# Mutations in a minibinder designed against a histidine kinase domain

The starting design is an 83-residue helical minibinder. Its target is a Sphingobacteriales protein containing a signal transduction histidine kinase dimerisation/phosphoacceptor domain.

Target sequence: MAAEDTNKPRDFDMLKHDIKNQLSNIQLALEGLRYEVEDNNSDLNLYLDSLTQSAQKIDKLLEGFE

Starting design: MNKKELKKLIEELKNSDSPNLRVAGEGAEAALKEAEKIDPNLSEKDIIRILIVGAEKAIPYILYRLDKIAVKLGLLDPSKLNQ

Here is the predicted structure of the unmutated complex.
């Protein structure tokens, strides 16, 4: 129906919320990578996977509005 | 991870269907080229730093994409797209 058009500002606010959550995950993974620079190499793939997954999820969220 | 593996990952990112990952890959490639000018023998720590620089490039790109959507929806003045 036409409900999508009547909720554009609310849908955009939800998009911003979802993007913010994924950006928070990216910042956390970046902090993990900075820790790996100090001494620990065992978690590198964990943080790279988290970055990749959040970046891809953001792509999908944005593509729904683009 | 070693330099050979880093170069392979960068190529995968640059060729990804994900625009965010392509931006990260281009950023990491630029950082790699700068690091090689200083010392072609990159440590594991150098490799991780290069990945961090690349990933950080995706953040302003994501925010720009979000601003473009806001303009398309009439929620943001087009004059504000440059920042």
């Amino acid at each position: 129906m036409a409900a999508e058009d009547t909720n554009k500002p609310r849908d955009f606010d939800m998009l911003k919320h979802d993007i913010k959550n994924q950006l928070s995950n990216i910042q956390l993974a970046l902090e993990g990578l900075r820790y790996e620079v100090e001494d620990n190499n065992s978690d590198l793939n964990l943080y790279l996977d988290s970055l990749t997954q959040s970046a891809q999820k953001i792509d999908k969220l944005l593509e729904g509005f683009e | 991870m070693n330099k050979k593996e880093l170069k392979k990952l960068i190529e995968e990112l640059k060729n990804s269907d994900s625009p965010n990952l392509r931006v990260a890959g281009e950023g990491a490639e630029a950082a790699l080229k700068e690091a090689e000018k200083i010392d072609p023998n990159l440590s594991e720590k150098d490799i991780i730093r290069i990945l961090i620089v690349g990933a950080e490039k995706a953040i302003p790109y994501i925010l720009y994409r979000l601003d473009k959507i806001a303009v398309k929806l009439g929620l943001l003045d087009p004059s504000k797209l440059n920042q």

The binder's third helix lies along the target's helices, reaching target Leu33 and Val37 at one end and Phe12 and Phe65 at the other. This largely hydrophobic interface includes salt bridges from binder Glu56 to target Arg34 and from binder Arg65 to target Asp59 and Glu66. The binder's second helix and the preceding loop meet the target between Thr52 and Asp59.

All structures and binding effects described here are computed, not measured. Each design is made from, and compared with, the best sequence so far, called the parent sequence.

## 1. I69L

I69L is disfavored by the calculation. In the binder's third helix, Ile69 nestles among target Phe12, Leu15, Leu62, Phe65 and Glu66. Leu69 retains only the phenylalanines, and binder Leu66 also loses target Leu15. The isomers are similarly hydrophobic, so the site probably prefers the shape of isoleucine, which branches closer to the backbone. The mutation is dropped.

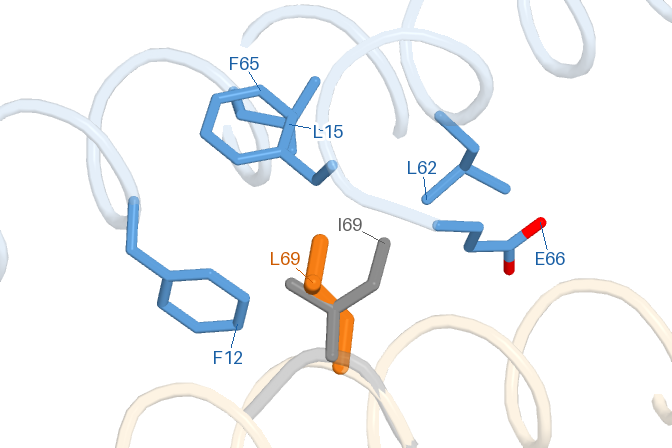
I69L beside target Phe12, Leu15, Leu62, Phe65 and Glu66, with the old side chain in gray, the new one in orange and target residues in blue. Dashes in these pictures mark polar contacts in a single prediction; the discussion ignores those that don't recur across predictions.

## 2. L21F

The L21F design is expected to be a much weaker binder. Leu21, in the binder's second helix, rests against target Thr52 and Gln56. With phenylalanine there, the complex cannot be modelled reliably. A rigid ring may be too bulky for this spot, although no contacts are available to confirm that. Leu21 stays.

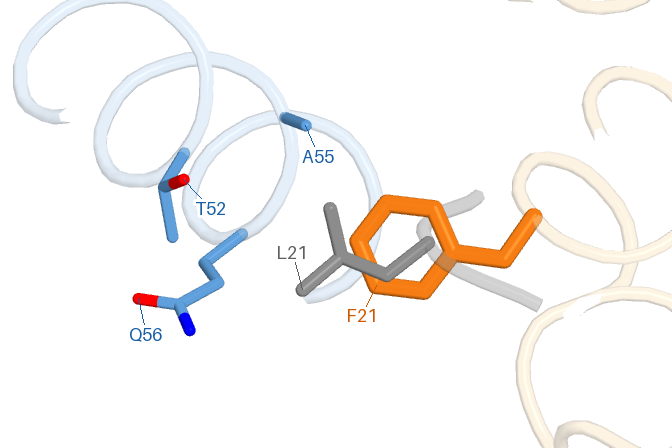
L21F with target Thr52, Ala55 and Gln56.

## 3. I62Y

I62Y leaves predicted binding essentially unchanged. Binder Ile62, in the third helix, touches target Leu23 and Ile58, whereas Tyr62 touches Ile26 and Ile58. Nearby, binder Ala55 and Leu66 gain target Leu51 and Leu62, respectively, while binder Glu56 and Ile59 lose target Leu30 and Leu23. The ring appears to be accommodated through an even exchange of hydrophobic contacts. The parent sequence is retained.

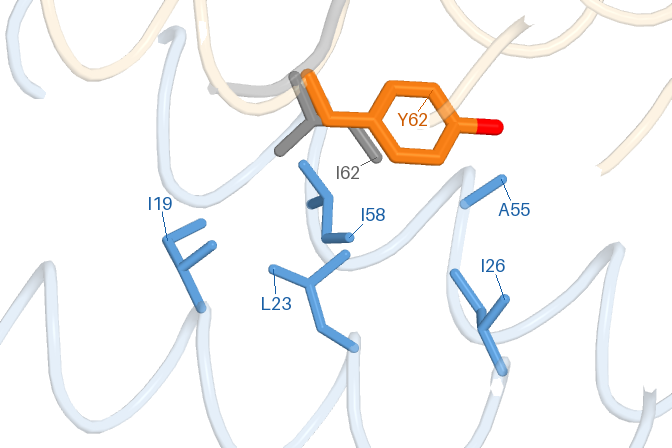
I62Y among target Ile19, Leu23, Ile26, Ala55 and Ile58.

## 4. S18D + L66I

The calculation strongly disfavors S18D + L66I. In the parent sequence, loop residue Ser18 hydrogen-bonds to target Asp59, and third-helix Leu66 lies against target Phe12, Leu15 and Lys16. The variant has no dependable binding geometry. Aspartate could repel target Asp59, and isoleucine could fit poorly in place of leucine, but the effects cannot be separated. Neither mutation is kept.

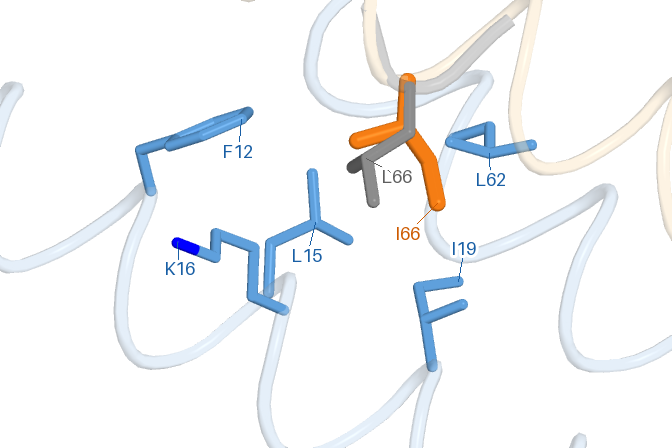
L66I, laid onto the earlier design's pose, with target Phe12, Leu15, Lys16, Ile19 and Leu62.

## 5. L13F

With L13F, the design is expected to be a stronger binder. Leu13, in the binder's first helix, has no consistent target contact, and Phe13 only grazes target Thr52. Elsewhere, binder Met1 gains target Leu44 and binder Ala55 gains target Leu51. So light a touch hardly explains the gain, and the ring may instead help settle the binder's helices against the target. L13F enters the parent sequence.

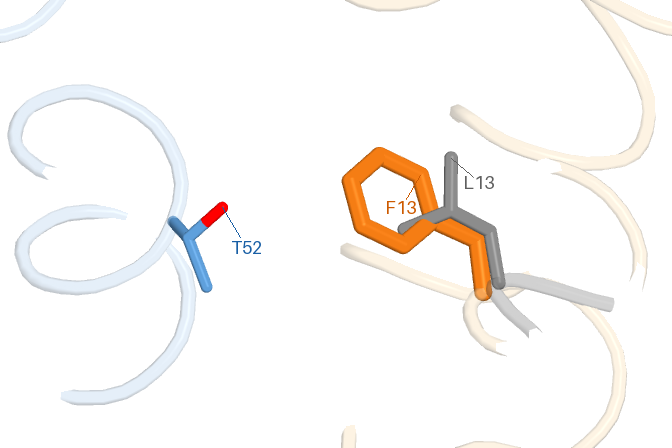
L13F near target Thr52.

## 6. I62L + I69V

I62L + I69V is heavily disfavored, and its placement on the target is uncertain. Both third-helix isoleucines make hydrophobic contacts in the parent sequence, Ile62 with target Leu23 and Ile58, and Ile69 with the cluster around target Phe12 and Phe65. Valine keeps isoleucine's branching but may be too short, while leucine alters the shape at position 62. Either could be responsible, and both are discarded.

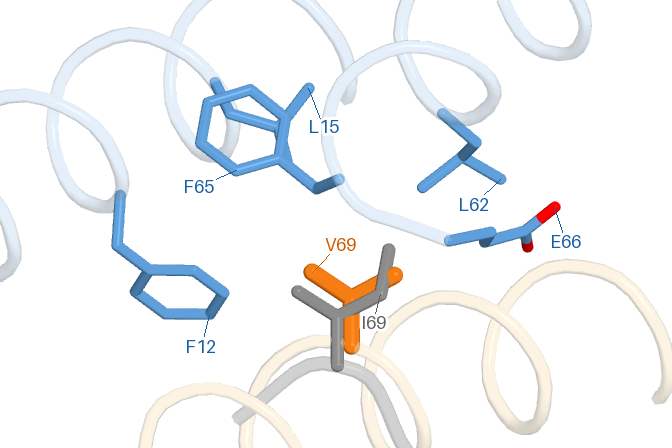
I69V with target Phe12, Leu15, Leu62, Phe65 and Glu66.

## 7. I52M + L75Q

A weaker binder is expected from I52M + L75Q. In the third helix, Met52 keeps the contacts of Ile52 with target Leu33 and Arg34 and adds Leu30, but the salt bridge from binder Glu56 to Arg34 disappears. In the binder's final loop, Leu75 covers target Pro9 and Phe12, whereas polar Gln75 reaches only Phe12. Either loss might outweigh the added contact. The pair is not carried forward.

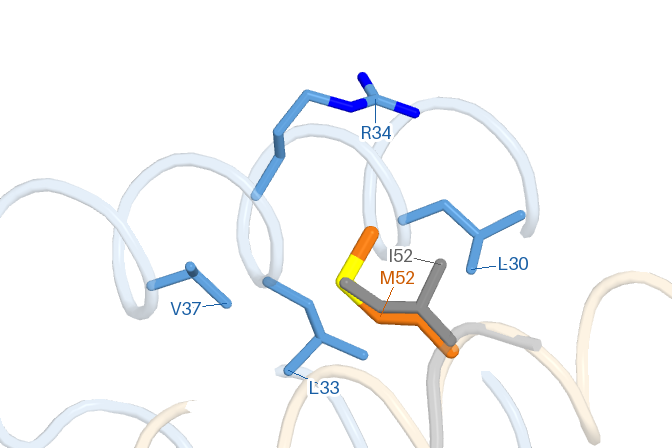
I52M with target Leu30, Leu33, Arg34 and Val37.

## 8. F13R + I62K

F13R + I62K is strongly disfavored by the calculation, which finds no reliable arrangement of the complex. Arginine replaces the binder's ring near target Thr52, and lysine replaces the isoleucine facing target Leu23 and Ile58. Burying a charge against those nonpolar residues is plausibly costly, though the change at position 13 may matter too. Phe13 and Ile62 remain.

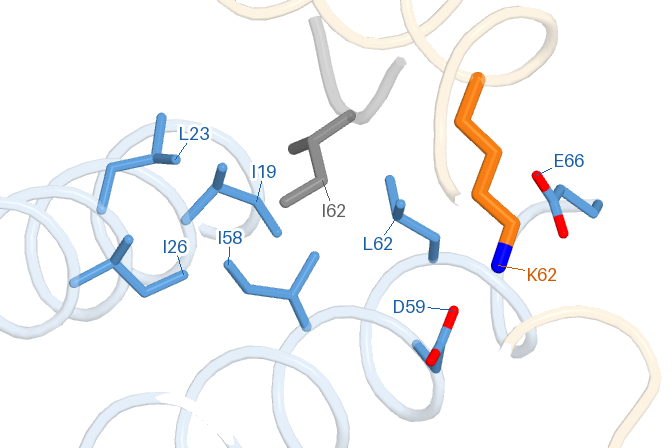
I62K, laid onto the earlier design's pose, among target Ile19, Leu23, Ile26, Ile58 and Leu62.

## 9. R65Y

R65Y is expected to make a far weaker binder. From the third helix, Arg65 forms salt bridges with target Asp59 and Glu66 and leans on Leu62. The tyrosine variant cannot be positioned with confidence. A neutral ring could supply hydrophobic surface but cannot balance the carboxylates, which probably accounts for the penalty. Arg65 is retained.

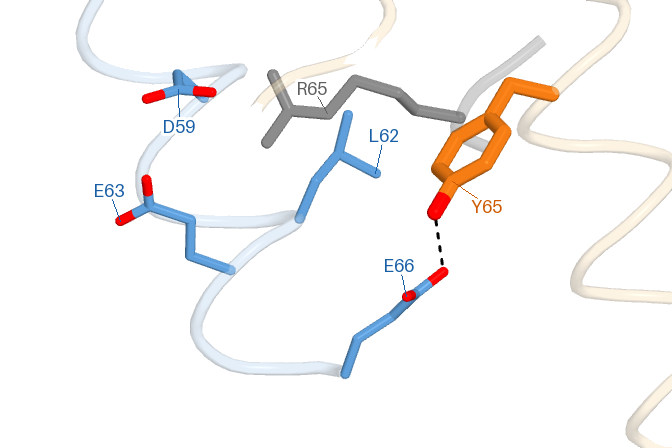
R65Y with target Asp59, Leu62, Glu63 and Glu66.

## 10. S18K

The calculation disfavors S18K by a wide margin. Binder Ser18 hydrogen-bonds to target Asp59 from the loop before the second helix. Although lysine could in principle pair with that acid, no trustworthy complex emerges. The site may need a short hydroxyl side chain more than a complementary charge, and serine may also stabilize the start of the helix. The parent sequence stands.

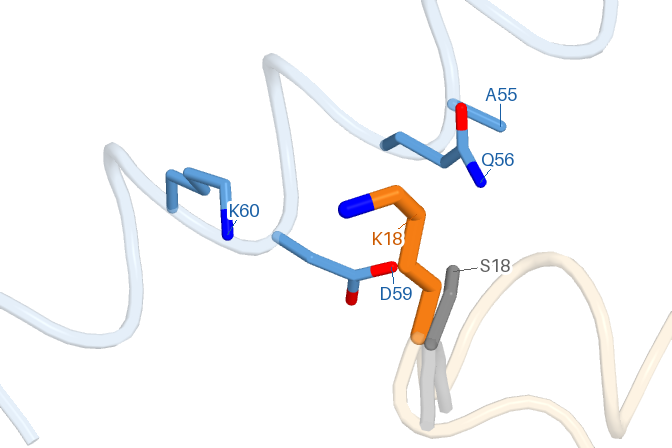
S18K, laid onto the earlier design's pose, near target Ala55, Gln56, Asp59 and Lys60.

## 11. L51Y

The L51Y design is expected to bind more weakly. Binder Leu51, in the third helix, contacts target Leu48, and Tyr51 reaches Leu33 as well. However, binder Ile48 trades target Leu33 for Leu44, binder Met1 loses target Leu44, and binder Leu21 loses target Ala55. The larger ring seems to gain its contact at its neighbors' expense. It is not adopted.

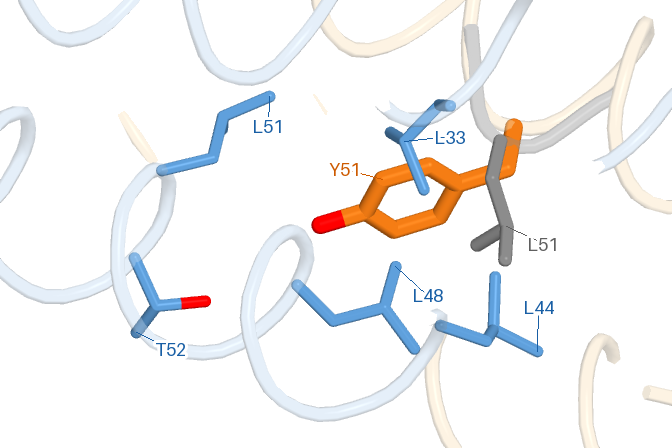
L51Y with target Leu33, Leu44, Leu48, Leu51 and Thr52.

## 12. E44R

E44R is favored by the calculation. Glu44, near the start of the binder's third helix, only brushes target Asn40. Arg44 forms a salt bridge with target Glu36, lies against and hydrogen-bonds to Asn40, and bonds to the backbone of Glu36 and Asn41. Binder Met1, Ala55 and Ile59 lose hydrophobic contacts, but matching this acidic region with a positive charge apparently more than compensates. E44R joins L13F in the parent sequence.

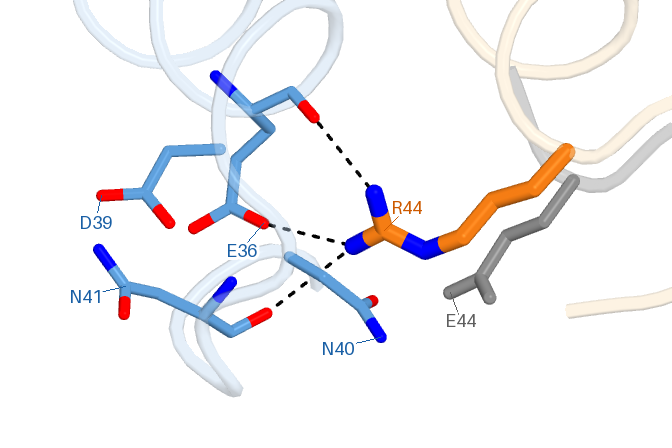
E44R with target Glu36, Asp39, Asn40 and Asn41.

## 13. L51G

A much weaker binder is expected with L51G. Removing the binder's leucine side chain abolishes its contact with target Leu48, and Gly51 makes no lasting contact of its own. Glycine probably leaves a gap and may also loosen the third helix. Together with the tyrosine result, this suggests that a medium-sized aliphatic residue suits the position. Leu51 stays.

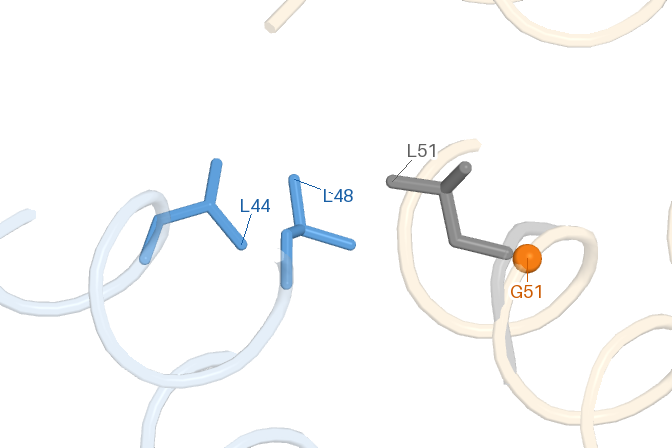
L51G with target Leu44 and Leu48.

## 14. R44Q + I69L

R44Q + I69L is sharply disfavored. Neutral Gln44 holds none of the contacts that binder Arg44 makes with target Glu36, Asn40 and Asn41. Leu69 again keeps only target Phe12 and Phe65, and binder Leu66 exchanges target Leu15 for Ile19. Binder Ala55 and Ile59 regain their hydrophobic contacts. Since I69L alone is less damaging in design 1, both mutations probably contribute, although the parent sequences differ. Neither is retained.

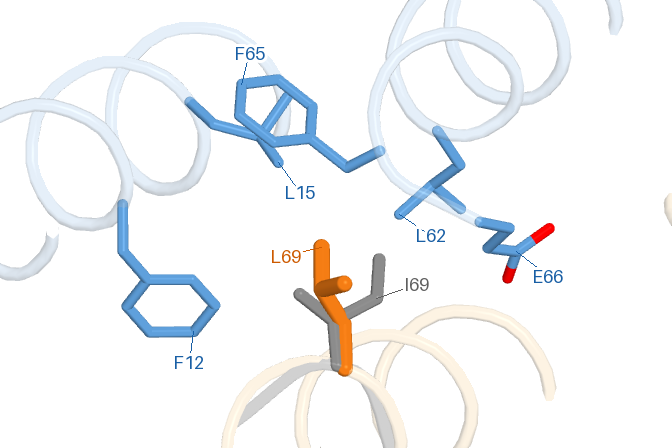
I69L with target Phe12, Leu15, Leu62, Phe65 and Glu66.

## 15. R65K

The R65K design is expected to be a far weaker binder. Lys65 preserves the salt bridge to target Asp59 and the contact with Leu62, but loses Glu66. Binder Ile69 also loses target Leu15 and Leu62, and binder Leu66 loses Lys16, despite new hydrophobic contacts from binder Ile52, Ala55 and Leu66. Positive charge alone seems insufficient, perhaps because only arginine's broad guanidinium group spans both acids. Arg65 is kept.

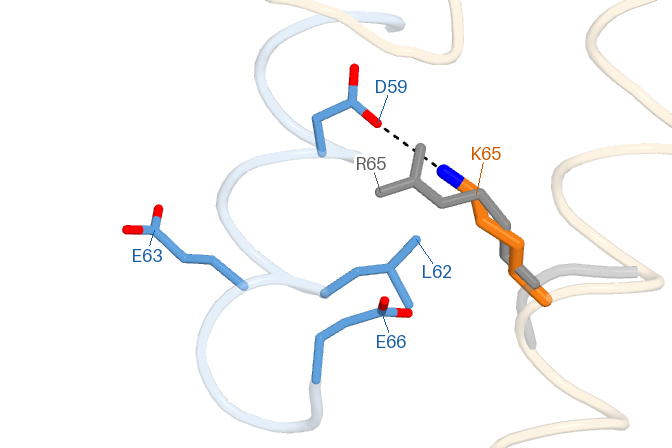
R65K with target Asp59, Leu62, Glu63 and Glu66.

## 16. A24M + L73Q

The calculation favors A24M + L73Q. In the binder's second helix, Ala24 has no stable target contact, whereas Met24 reaches target Leu51 and Ala55. Binder Phe13 also settles against target Thr52, and binder Ala55 regains target Leu51.

At the end of the third helix, Leu73 rests on target Lys8 and Phe12, while Gln73 merely skims these and Phe65. Binder Lys72 loses its hydrogen bond to the backbone of target Phe65. The added packing around methionine is the likelier source of the gain, but neither mutation is tested alone. Both enter the parent sequence.

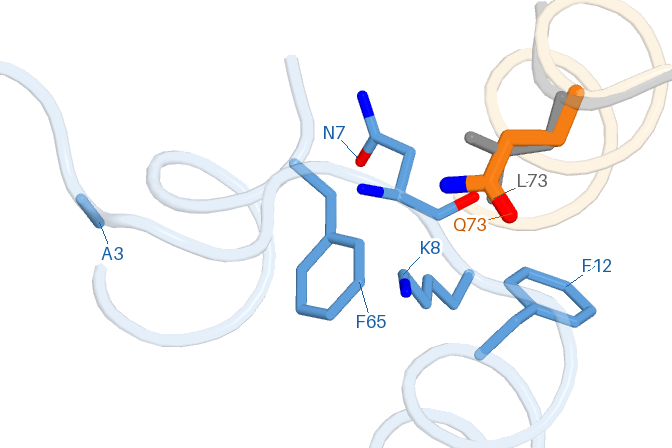
L73Q near target Lys8, Phe12 and Phe65.

## 17. P19N + L66F

P19N + L66F is neither favored nor disfavored to any clear degree. In the binder's second helix, Pro19 rests against target Asp59, whereas Asn19 offers it a backbone hydrogen bond, which proline cannot donate. Binder Asn20 meanwhile loses a hydrogen bond to the same acid. In the third helix, Phe66 keeps the contacts of Leu66 with target Phe12, Leu15 and Lys16 but loses Ile19. The mutations may each be neutral or may offset one another. The parent sequence is unchanged.

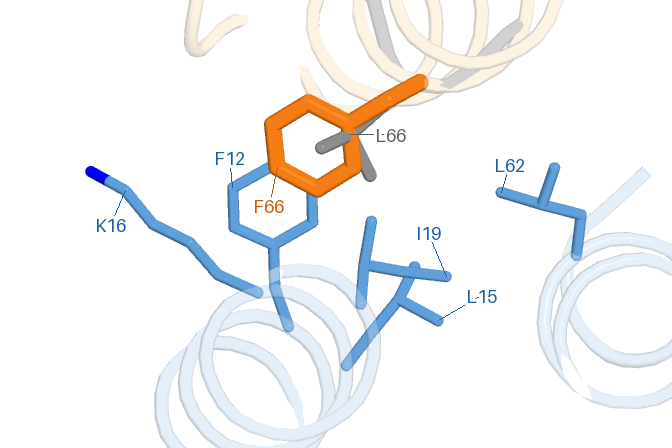
L66F with target Phe12, Leu15, Lys16, Ile19 and Leu62.

## Final design and target preferences

The best design overall is design 16, which carries L13F + A24M + E44R + L73Q. Its interface is modelled with confidence, and it is expected to be a much stronger binder than the starting design.

Final design: MNKKELKKLIEEFKNSDSPNLRVMGEGAEAALKEAEKIDPNLSRKDIIRILIVGAEKAIPYILYRLDKIAVKQGLLDPSKLNQ

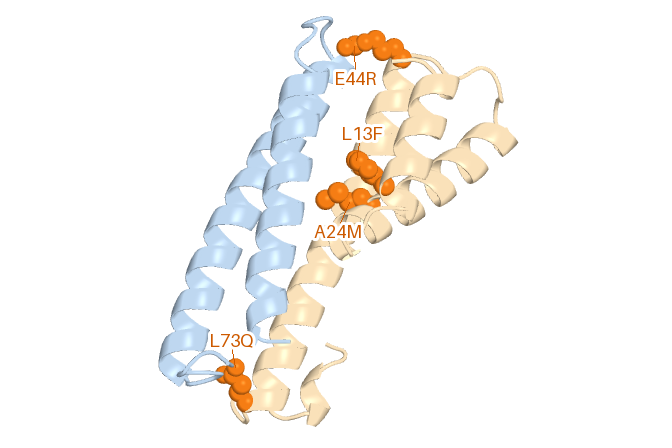
The final complex, with the target in pale blue, the binder in pale orange and the side chains that differ from the start as orange spheres.

The predictions favor a well-fitted hydrophobic face along the binder's third helix. Isoleucine suits position 69, between target Phe12, Leu15, Leu62 and Phe65, and leucine suits position 51, against target Leu48. Binder Ile48, Ile52, Ile59, Ile62, Leu66 and Leu75 complete this surface. Tyrosine is tolerated at 62, as is phenylalanine at 66 when paired with P19N. Beside this face, the calculation favors Phe13 near target Thr52 and, in combination with Gln73, Met24 against target Leu51 and Ala55.

The target's acidic sites favor arginine at binder position 65, bridging Asp59 and Glu66, and at position 44, facing Glu36 and the adjoining loop. Binder Ser18 and Asn20 supply hydrogen bonds to target Asp59, and binder Glu56 pairs with target Arg34.

The predictions argue against phenylalanine at binder position 21, lysine at 18, tyrosine or glycine at 51, lysine or tyrosine at 65, and leucine at 69. Designs with aspartate at 18 or lysine at 62 also fare poorly, though each carries a second mutation. Matching charge or hydrophobicity is not enough in these models, since even conservative substitutions are disfavored where they give up contacts that the original side chain makes.